The starting design was an antibody Fv modelled against an acyl carrier protein from an unclassified Streptomyces. All structures were computed, so every effect on binding described here is a prediction and not a measurement.

Target sequence: MTAQTAIDELIGRFARNSGRGTAPTEFADSEALVADLGFDSLDLVEFLAQIEEAWGFTIPDEDFTLDTFATVGAVRTYINARI

Starting design: VH: DVQLQESGPSLVKPSQTLSLTCSVTGDSVSSKSVSWIRKFPGNRLEYMGYVYYNGGRLYNPSLKSRISITRDTSKNQYYLDLNSVTTEDTATYYCANSRFDYWGQGTLVTVSA VL: DIVLTQSPATLSVTPGNSVSLSCRASQSISQFVHWYQQKSHESPRLLIKFASQRISGIPSRFSGSGSGTDFTLSINSVETEDFGMYFCQQNVDFELTFGGGTKLEIK

This is the structural model for those sequences.
């Protein structure tokens, strides 16, 4: 499984189907985790924890912010820089 | 079906550490994470923090300097430590699952000399 | 800090009448508001998630509405078992806070 495919599957577990009509299987880099995909605070924390488990790195406390993980593209960039 | 139960001392002296345990039984999938919440005598609720397999997260900023939330997944137990308590920490302490579908019964902790 | 202000602090109602409980946020929280009931000697019970989504098993007389900063929990035809405390709670942007609560009591 590619890193891109694994990232999209993980995002899909948390994303809410906010009136899209179909369940998304791919996500645009520009989609916001909160505003577009409906992540709440618990979704964000659990999502980042599952990233740590899946790719075996630790996200430092200073990076646990919405500025760091605002969009799908930011998530992809963060993970890809560390694998 | 998940059940949570808080345990620990009912009386703690000021400046000491308050230590509580949340014991979780039932469906193991829903027992991966626990939140701690407290209710003050005036009926105010305060979220304290959350623990997942990778440690405590989402701590209330007002408590961050003195709180630790940890776990022992082999025992399905989750721990709250609150350092340097004062009488203002007197409250009923609850544990709950991450989405608050299931709550423990609560345990009253009084901080008094 | 996102502050949730619940009003009124106490609401007295005769069973059979309908009531609305207010929760106002200090800044926009979209629809990330959840409502809880806590009766005497009980733990809180989740009623409504995401502003308007009633939890399975909660009576249809409970409903939630609102988005942004103003949210309402409505109880149509209040029953005697509905008396107790009601709290709103938000979880936006790595934060989780409760409102101060509304006490629903018999008139």
């Amino acid at each position: 499984m590619t890193a891109q495919t694994a990232i999209d599957e993980l995002i899909g577990r948390f994303a809410r189907n906010s009136g899209r009509g179909t369940a998304p299987t791919e996500f645009a880099d520009s989609e916001a985790l909160v505003a577009d995909l409906g992540f709440d605070s618990l979704d964000l924390v659990e999502f980042l924890a599952q990233i740590e488990e899946a790719w075996g790195f630790t996200i430092p406390d200073e990076d646990f912010t919405l500025d760091t993980f605002a969009t799908v593209g930011a998530v992809r960039t963060y993970i890809n820089a560390r694998i | 079906d998940v059940q949570l139960q808080e345990s620990g001392p009912s009386l703690v002296k000021p400046s000491q550490t308050l230590s509580l345990t949340c014991s979780v039984t039932g469906d193991s999938v829903s027992s991966k994470s626990v939140s701690w919440i407290r209710k003050f005598p005036g009926n105010r609720l305060e979220y304290m923090g959350y623990v997942y397999y990778n440690g405590g997260r989402l701590y209330n900023p007002s408590l961050k300097s003195r709180i630790s939330i940890t776990r022992d997944t082999s025992k399905n137990q989750y721990y709250l430590d609150l350092n340097s308590v004062t009488t203002e920490d007197t409250a009923t302490y609850y544990c709950a699952n991450s989405r608050f579908d299931y709550w423990g019964q609560g345990t009253l902790v009084t901080v008094s000399a | 800090d996102i502050v949730l202000t619940q009003s009124p602090a106490t609401l007295s109602v005769t069973p059979g009448n309908s009531v609305s409980l207010s929760c106002r946020a200090s800044q926009s929280i979209s629809q990330f508001v959840h409502w809880y009931q806590q009766k005497s000697h009980e733990s809180p019970r989740l009623l409504i998630k995401f502003a308007s989504q009633r939890i399975s098993g909660i009576p249809s007389r409970f409903s939630g509405s609102g988005s942004g900063t103003d949210f309402t929990l409505s109880i149509n035809s209040v029953e005697t078992e509905d008396f107790g405390m009601y709290f709103c709670q938000q979880n936006v942007d790595f934060e989780l806070t409760f409102g101060g609560g509304t006490k629903l009591e018999i008139k």

Numbering runs sequentially along each chain. Binder residues carry VH or VL, and residues without a prefix belong to the target.

The Fv sat over the helical stretch beginning at Ser41 and the loop leading into it. From CDR-H2, VH Tyr50 lay against Leu42, Val45 and Glu46, while VH Asn54 and VH Arg57 reached Glu52. VH Arg99 in CDR-H3 formed salt bridges with Asp40 and Asp43, close to the like charge of Arg16. CDR-L3 hydrogen-bonded to Ser41 through its backbone and set VL Phe94 against a hydrophobic patch including Leu44, Val45 and Phe64. Each design below was compared with its parent, the best design up to that point.

VH Tyr50→Asp, VL Phe50→Tyr and VL Asp93→Thr together were predicted to bind far worse, and the starting design remained the parent. The original side chains had hydrogen-bonded to Glu46, rested against Arg16 and touched Leu66, respectively. The new complex could not be placed reliably, so its contacts offered no explanation. An aspartate facing Glu46 may have been repelled, but that change was not isolated.

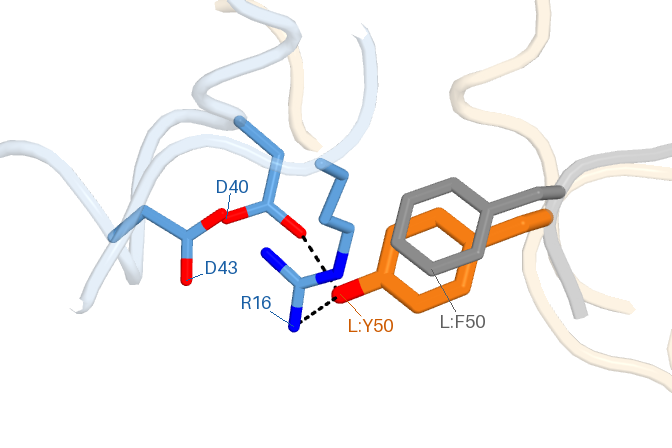
VL Phe50→Tyr near Arg16, Asp40 and Asp43, with the old side chain gray, the new one orange and target residues blue. Each close-up shows one of several predicted models, with close polar atoms joined by dashes; the text counts only contacts that most of the models share.

VH Gly56→Arg with VL Asn91→Thr was predicted to boost binding greatly, and both were carried forward. The glycine in CDR-H2 had made no stable contact. Arginine formed salt bridges with Glu52 and Asp61, hydrogen-bonded to the Ile59 backbone and lay along Ala49 and Phe64. Its long stem and charged tip suited this mix of nonpolar surface and acids. VL Thr91 kept the hydrogen bonds to Asp40 and Ser41 and added contact with Leu42, so either change could have contributed.

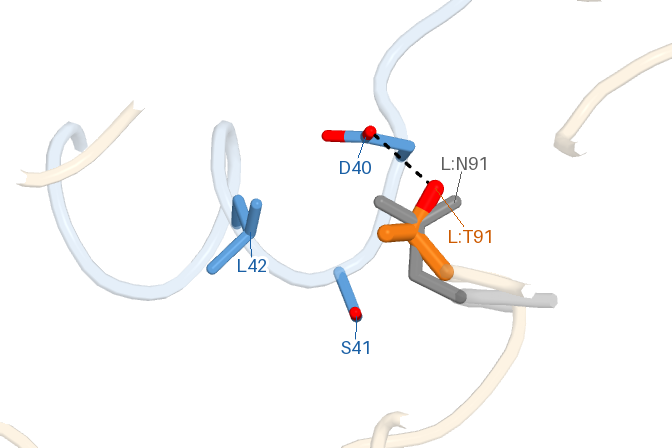
VL Asn91→Thr beside Asp40, Ser41 and Leu42.

A design carrying VH Arg56→Tyr and VL Thr91→Ser came out behind in the prediction and was dropped. Tyrosine still touched Phe64 but gave up the salt bridges and the bond to Ile59. Serine preserved the hydrogen bonds at VL 91 but, lacking threonine's methyl group, no longer reached Leu42. Both losses were plausible costs.

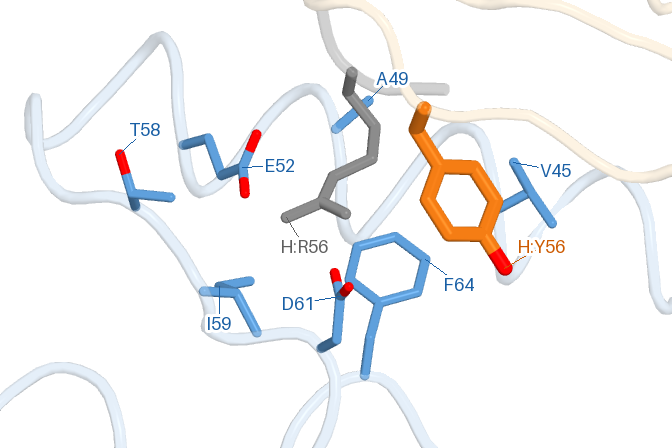
VH Arg56→Tyr with Glu52, Ile59, Asp61 and Phe64.

Combining VH Ser33→Thr with VH Arg99→Asn was predicted to be damaging, and the parent stayed. The serine in CDR-H1 had hydrogen-bonded to Glu46, and the arginine had paired with Asp40 and Asp43 while leaning on Leu42. Neither replacement held a contact. Asparagine removed the positive charge near Arg16, but any relief was apparently outweighed by the lost interactions.

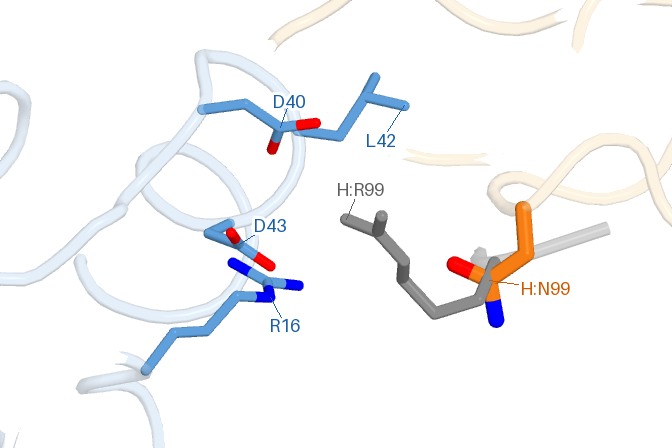
VH Arg99→Asn near Arg16, Asp40, Leu42 and Asp43.

With VL Gln53→Glu and VL Val92→Leu, the Fv was predicted to bind better, and this became the parent. VL 53, in CDR-L2, had no steady contact in either form. VL Val92 had only grazed Ser41 and Leu66, whereas leucine made a backbone-to-backbone hydrogen bond with Ser41, and nearby VL Phe94 gained contact with Leu44. Since the new bond did not involve the side chain, leucine may have helped by settling CDR-L3, though the glutamate could not be ruled out.

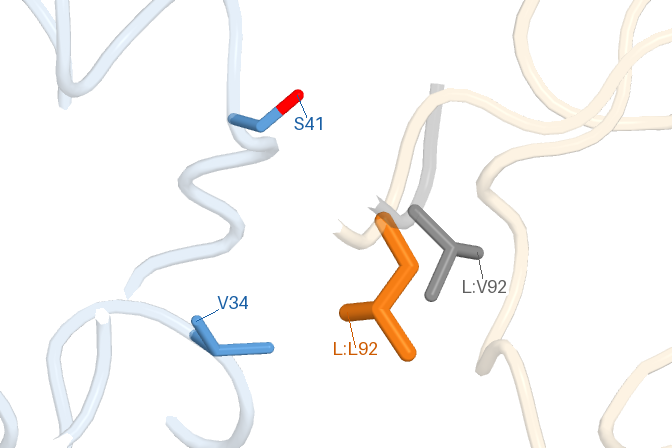
VL Val92→Leu with the target's Val34 and Ser41.

The pairing of VH Leu58→Ile and VL Leu96→Phe was predicted to diminish binding and was not kept. VH 58 traded Phe64 for Val45. At VL 96, phenylalanine pressed against Ser41 and Leu42, which leucine had only brushed. Meanwhile the backbone bonds from VL 91 to VL 93 onto Ser41 were rearranged, with a net loss. The larger ring may have nudged CDR-L3 out of position.

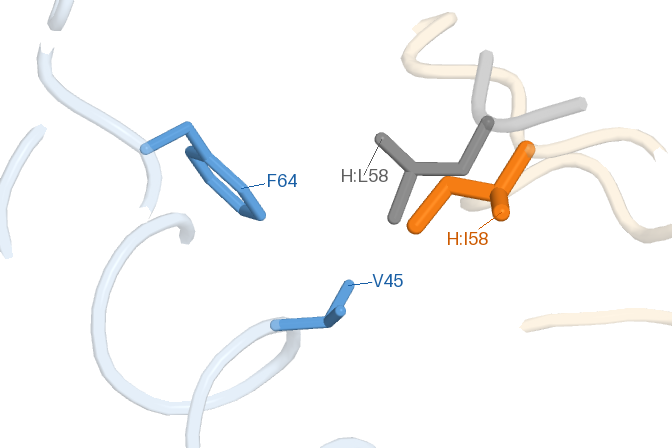
VH Leu58→Ile beside Val45 and Phe64.

VH Ser98→Thr plus VL Phe50→Arg left predicted binding about the same, so the parent was retained. Serine and threonine alike only skimmed Leu42. The phenylalanine had rested against Arg16, while the arginine found no stable partner, even with Asp40 and Asp43 in the area. The aromatic contact with Arg16 therefore seemed to matter little.

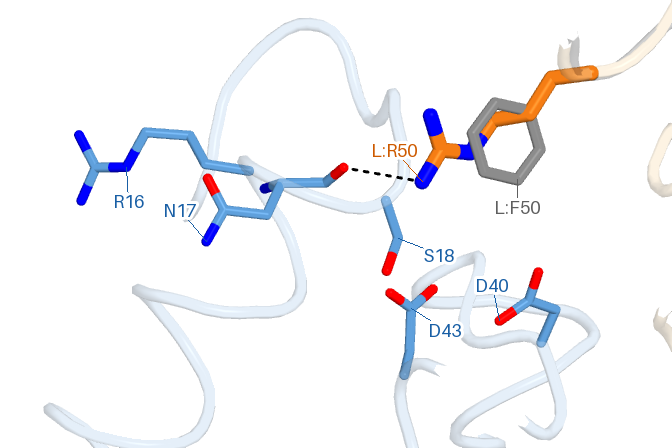
VL Phe50→Arg near Arg16, Asp40 and Asp43.

VH Lys32→Glu and VH Leu58→Phe were predicted to be tolerated, with no clear gain, and neither was adopted. VH 32 had no steady contact in this parent or after the charge reversal. Phenylalanine at VH 58 lost leucine's contact with Phe64, while VL Leu96 picked up Leu42. This suggested that the VH 58 contact was dispensable.

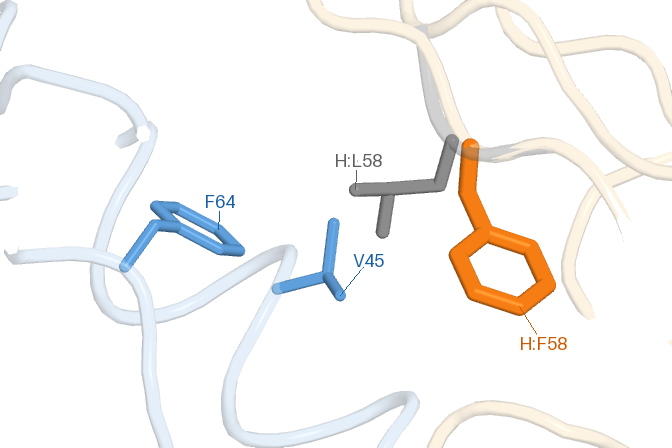
VH Leu58→Phe beside Val45 and Phe64.

The prediction for VH Val34→Gly with VH Leu58→His was about level with the parent, which stayed in place. VH 34 did not engage the target before or after. Histidine at VH 58 let go of Phe64, and VH Phe100 lost Leu42, without an evident penalty. VH 58 thus appeared to accept a polar ring as well as a hydrophobic one.

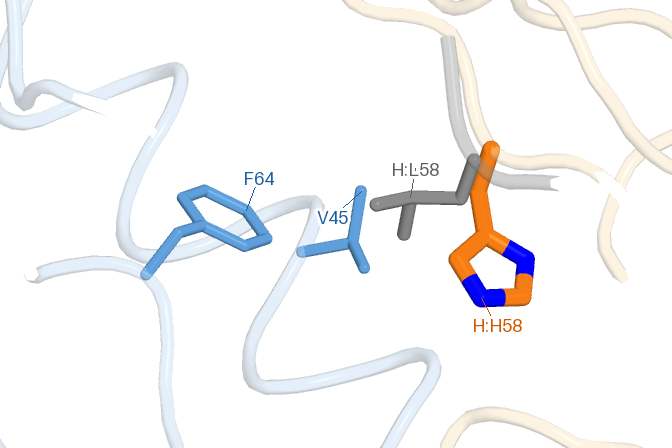
VH Leu58→His beside Val45 and Phe64.

Changing VH Tyr52→His, VH Arg56→Tyr and VL Phe32→Asn gave a design predicted to bind worse, and it was set aside. Histidine kept the hydrogen bond to Glu46 and the Val45 contact but lost Ala49. This time tyrosine at VH 56 hydrogen-bonded to Glu52 and the Ile59 backbone, though it could not form salt bridges. VL Phe32 in CDR-L1 had covered Val34, Gly38, Phe39 and Asp40, a surface that asparagine scarcely reached. Lost charge pairing and lost coverage were both likely causes.

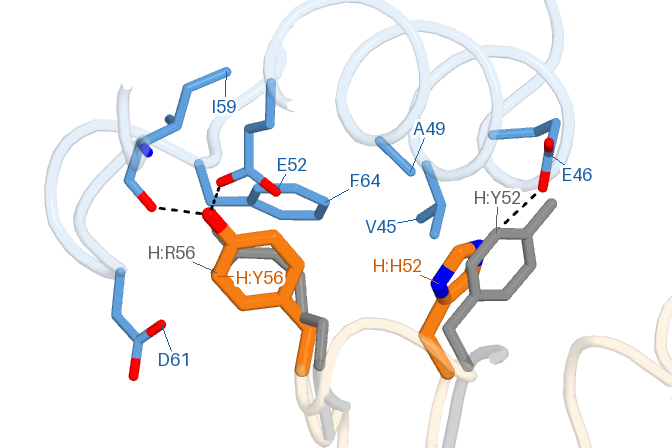
VH Arg56→Tyr and VH Tyr52→His with Val45, Glu46, Ala49, Glu52, Asp61 and Phe64.

VH Tyr52→His, VH Leu58→His and VL Ser30→Tyr came out ahead in the prediction, and all three entered the parent. VH His52 kept the Glu46 hydrogen bond and the Ala49 contact but left Val45, and VH His58 again made no steady contact. In CDR-L1, where serine had held nothing, tyrosine lay against Val34 and Ala35. Covering that small nonpolar patch was the most visible gain, although the histidines may have shared in the effect.

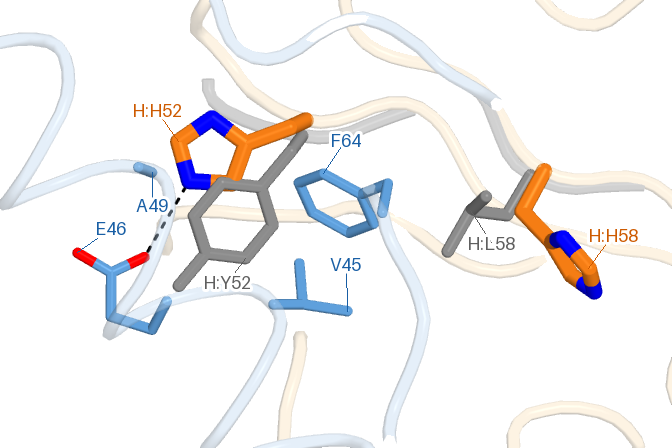
VH Tyr52→His and VH Leu58→His with Val45, Glu46, Ala49 and Phe64.

The combination of VH Arg56→Tyr, VL Phe32→Asn and VL Leu92→Ala was predicted to diminish binding and went no further. Tyrosine lay on Val45 and Phe64 without arginine's polar bonds. Asparagine touched Asp40 and hydrogen-bonded to the Phe39 backbone but left Val34 and Gly38. Alanine lost the backbone bond to Ser41. With three sites altered, the cost could not be assigned to one.

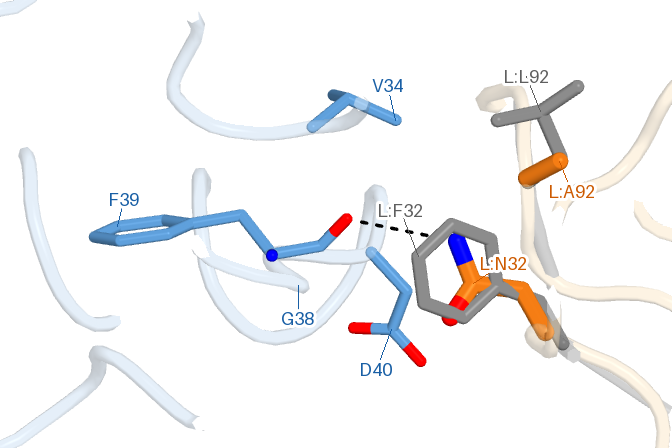
VL Phe32→Asn and VL Leu92→Ala near the target's Val34, Gly38, Phe39 and Asp40.

VH Tyr50→Asp alongside VH Arg99→Trp came out behind the parent in the prediction and was discarded. The tyrosine had rested on Val45, and the arginine had held Asp40, Asp43 and Leu42. Neither new residue made a stable contact. As with asparagine earlier, a neutral side chain at VH 99 could not pair with the aspartates, and adding an acid at VH 50 probably suited this acidic face poorly.

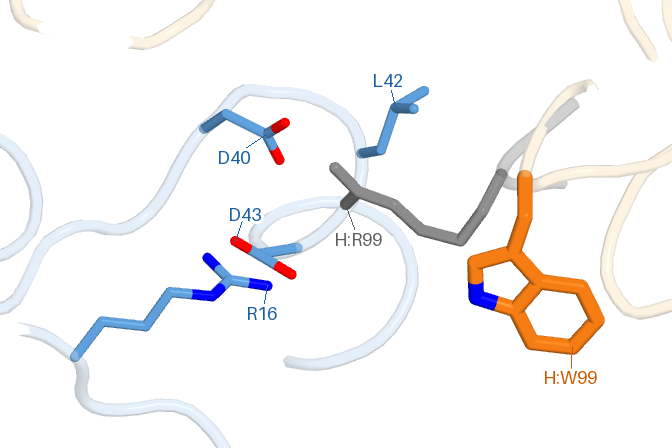
VH Arg99→Trp near Arg16, Asp40, Leu42 and Asp43.

For VH Asn54→Tyr with VL Phe94→Tyr, the model predicted worse binding, and the parent stood. VH Tyr54 gained contact with Ala49 and Glu53, where asparagine had only a glancing hold on the helix. VL Tyr94 kept Ser41 but lost Leu44, Val45 and Phe64, and the VL Leu92 backbone bond disappeared. The added hydroxyl probably fitted badly in that hydrophobic patch.

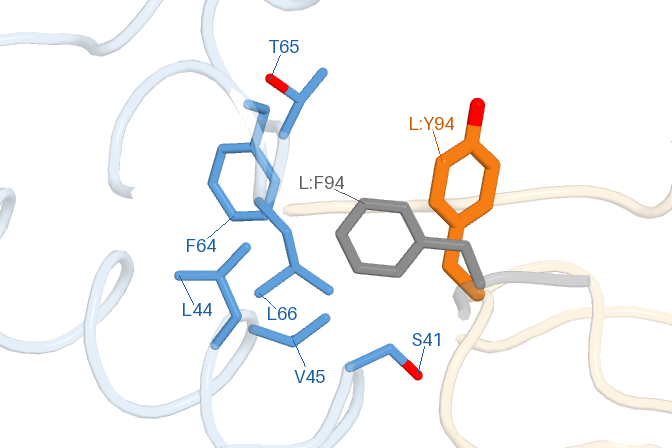
VL Phe94→Tyr with Ser41, Leu44, Val45 and Phe64.

Introducing VH Arg56→Met and VL Asp93→Met was predicted to be damaging, so neither was retained. VL Met93 kept its backbone bond to Ser41, although its neighbour VL Leu92 lost its own. VH Met56 lay along Leu48, Ala49, Glu52 and Phe64, much like an arginine stem without the charged tip. That broader contact apparently did not make up for the missing polar bonds.

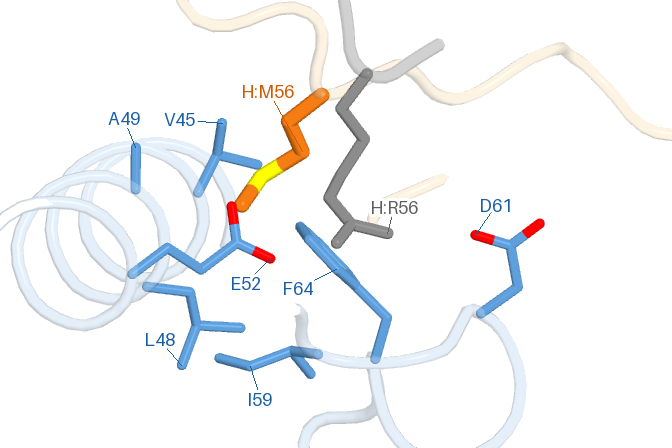
VH Arg56→Met with Leu48, Ala49, Glu52, Asp61 and Phe64.

VH Arg56→Phe together with VL Tyr30→Leu was predicted to bind worse, leaving the parent unchanged. Phenylalanine touched Val45 and Phe64 but offered nothing to Glu52, Asp61 or the Ile59 backbone. Leucine at VL 30 held Val34 but no longer reached Ala35, and VL Phe94 slipped off Phe64. Lost charge pairing and thinner nonpolar contact may both have counted.

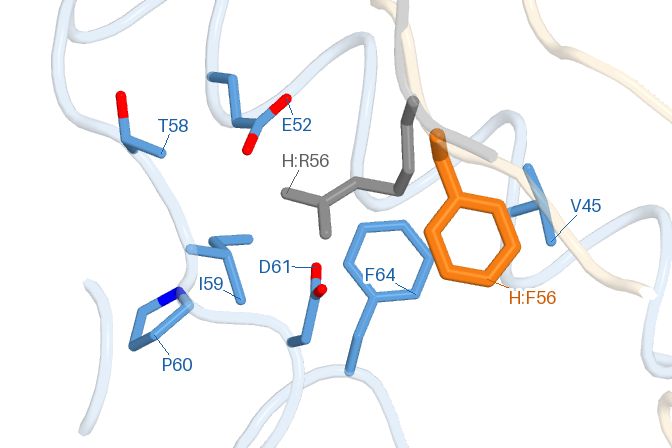
VH Arg56→Phe with Val45, Glu52, Ile59, Asp61 and Phe64.

A design with VH Lys32→Leu, VH Arg56→Ser and VL Phe50→Gln fell behind in the prediction and was not taken up. VH 32 lost the contact with Glu46 that it had in this parent. Serine hydrogen-bonded to Glu52 but did not reach Asp61, Ile59 or Phe64. Glutamine exchanged the Arg16 contact for a hydrogen bond to Asp40, while VH Arg99 lost its salt bridge to that residue. Neutral hydrogen bonds seemed poor substitutes for the charge pairs.

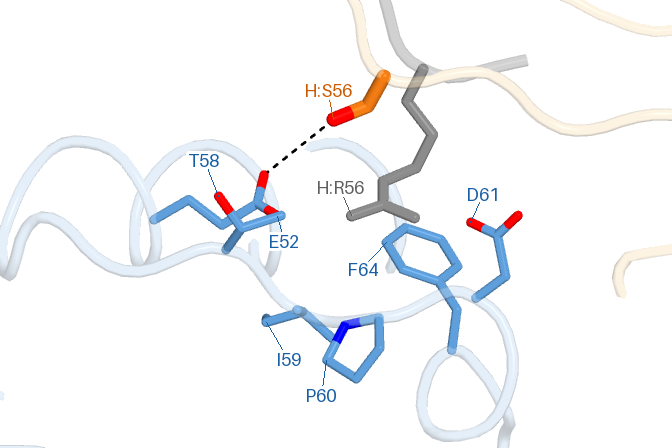
VH Arg56→Ser with Glu52, Ile59, Asp61 and Phe64.

The best design overall carried VH Tyr52→His, VH Gly56→Arg, VH Leu58→His, VL Ser30→Tyr, VL Gln53→Glu, VL Asn91→Thr and VL Val92→Leu. It was predicted to bind far better than the starting design, and its interface was modelled with confidence.

Final design: VH: DVQLQESGPSLVKPSQTLSLTCSVTGDSVSSKSVSWIRKFPGNRLEYMGYVHYNGRRHYNPSLKSRISITRDTSKNQYYLDLNSVTTEDTATYYCANSRFDYWGQGTLVTVSA VL: DIVLTQSPATLSVTPGNSVSLSCRASQSIYQFVHWYQQKSHESPRLLIKFASERISGIPSRFSGSGSGTDFTLSINSVETEDFGMYFCQQTLDFELTFGGGTKLEIK

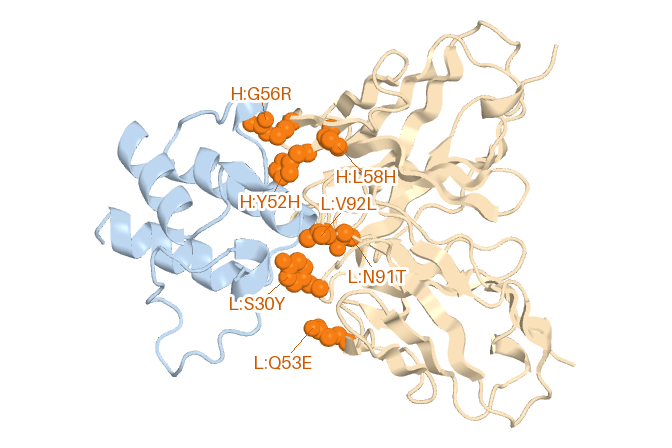
The final complex, with the target pale blue, the binder pale orange and side chains that differ from the start as orange spheres.

Because changes always came in groups, the lessons for single positions were inferences. The predictions favored arginine against each acidic site: VH 56 for Glu52 and Asp61, and VH 99 for Asp40 and Asp43. Every design that replaced either arginine fell behind. They also favored a CDR-L3 that kept its backbone bonds to Ser41, with VL Thr91 reaching Asp40 and Leu42, leucine at VL 92, and VL Phe94 on Leu44, Val45 and Phe64. Aromatic rings at VL 30 and VL 32 suited the surface from Val34 to Asp40, and VH 52 supplied a hydrogen bond to Glu46 as either tyrosine or histidine. VH 58 and VL 50 appeared more forgiving.

The predictions argued against neutral side chains in place of the arginines, aspartate at VH 50, a small polar residue at VL 32, a hydroxyl on the VL 94 ring and extra bulk at VL 96. Overall, they favored long, positively charged side chains at this target's acids, rings over its nonpolar patches and an undisturbed backbone around Ser41.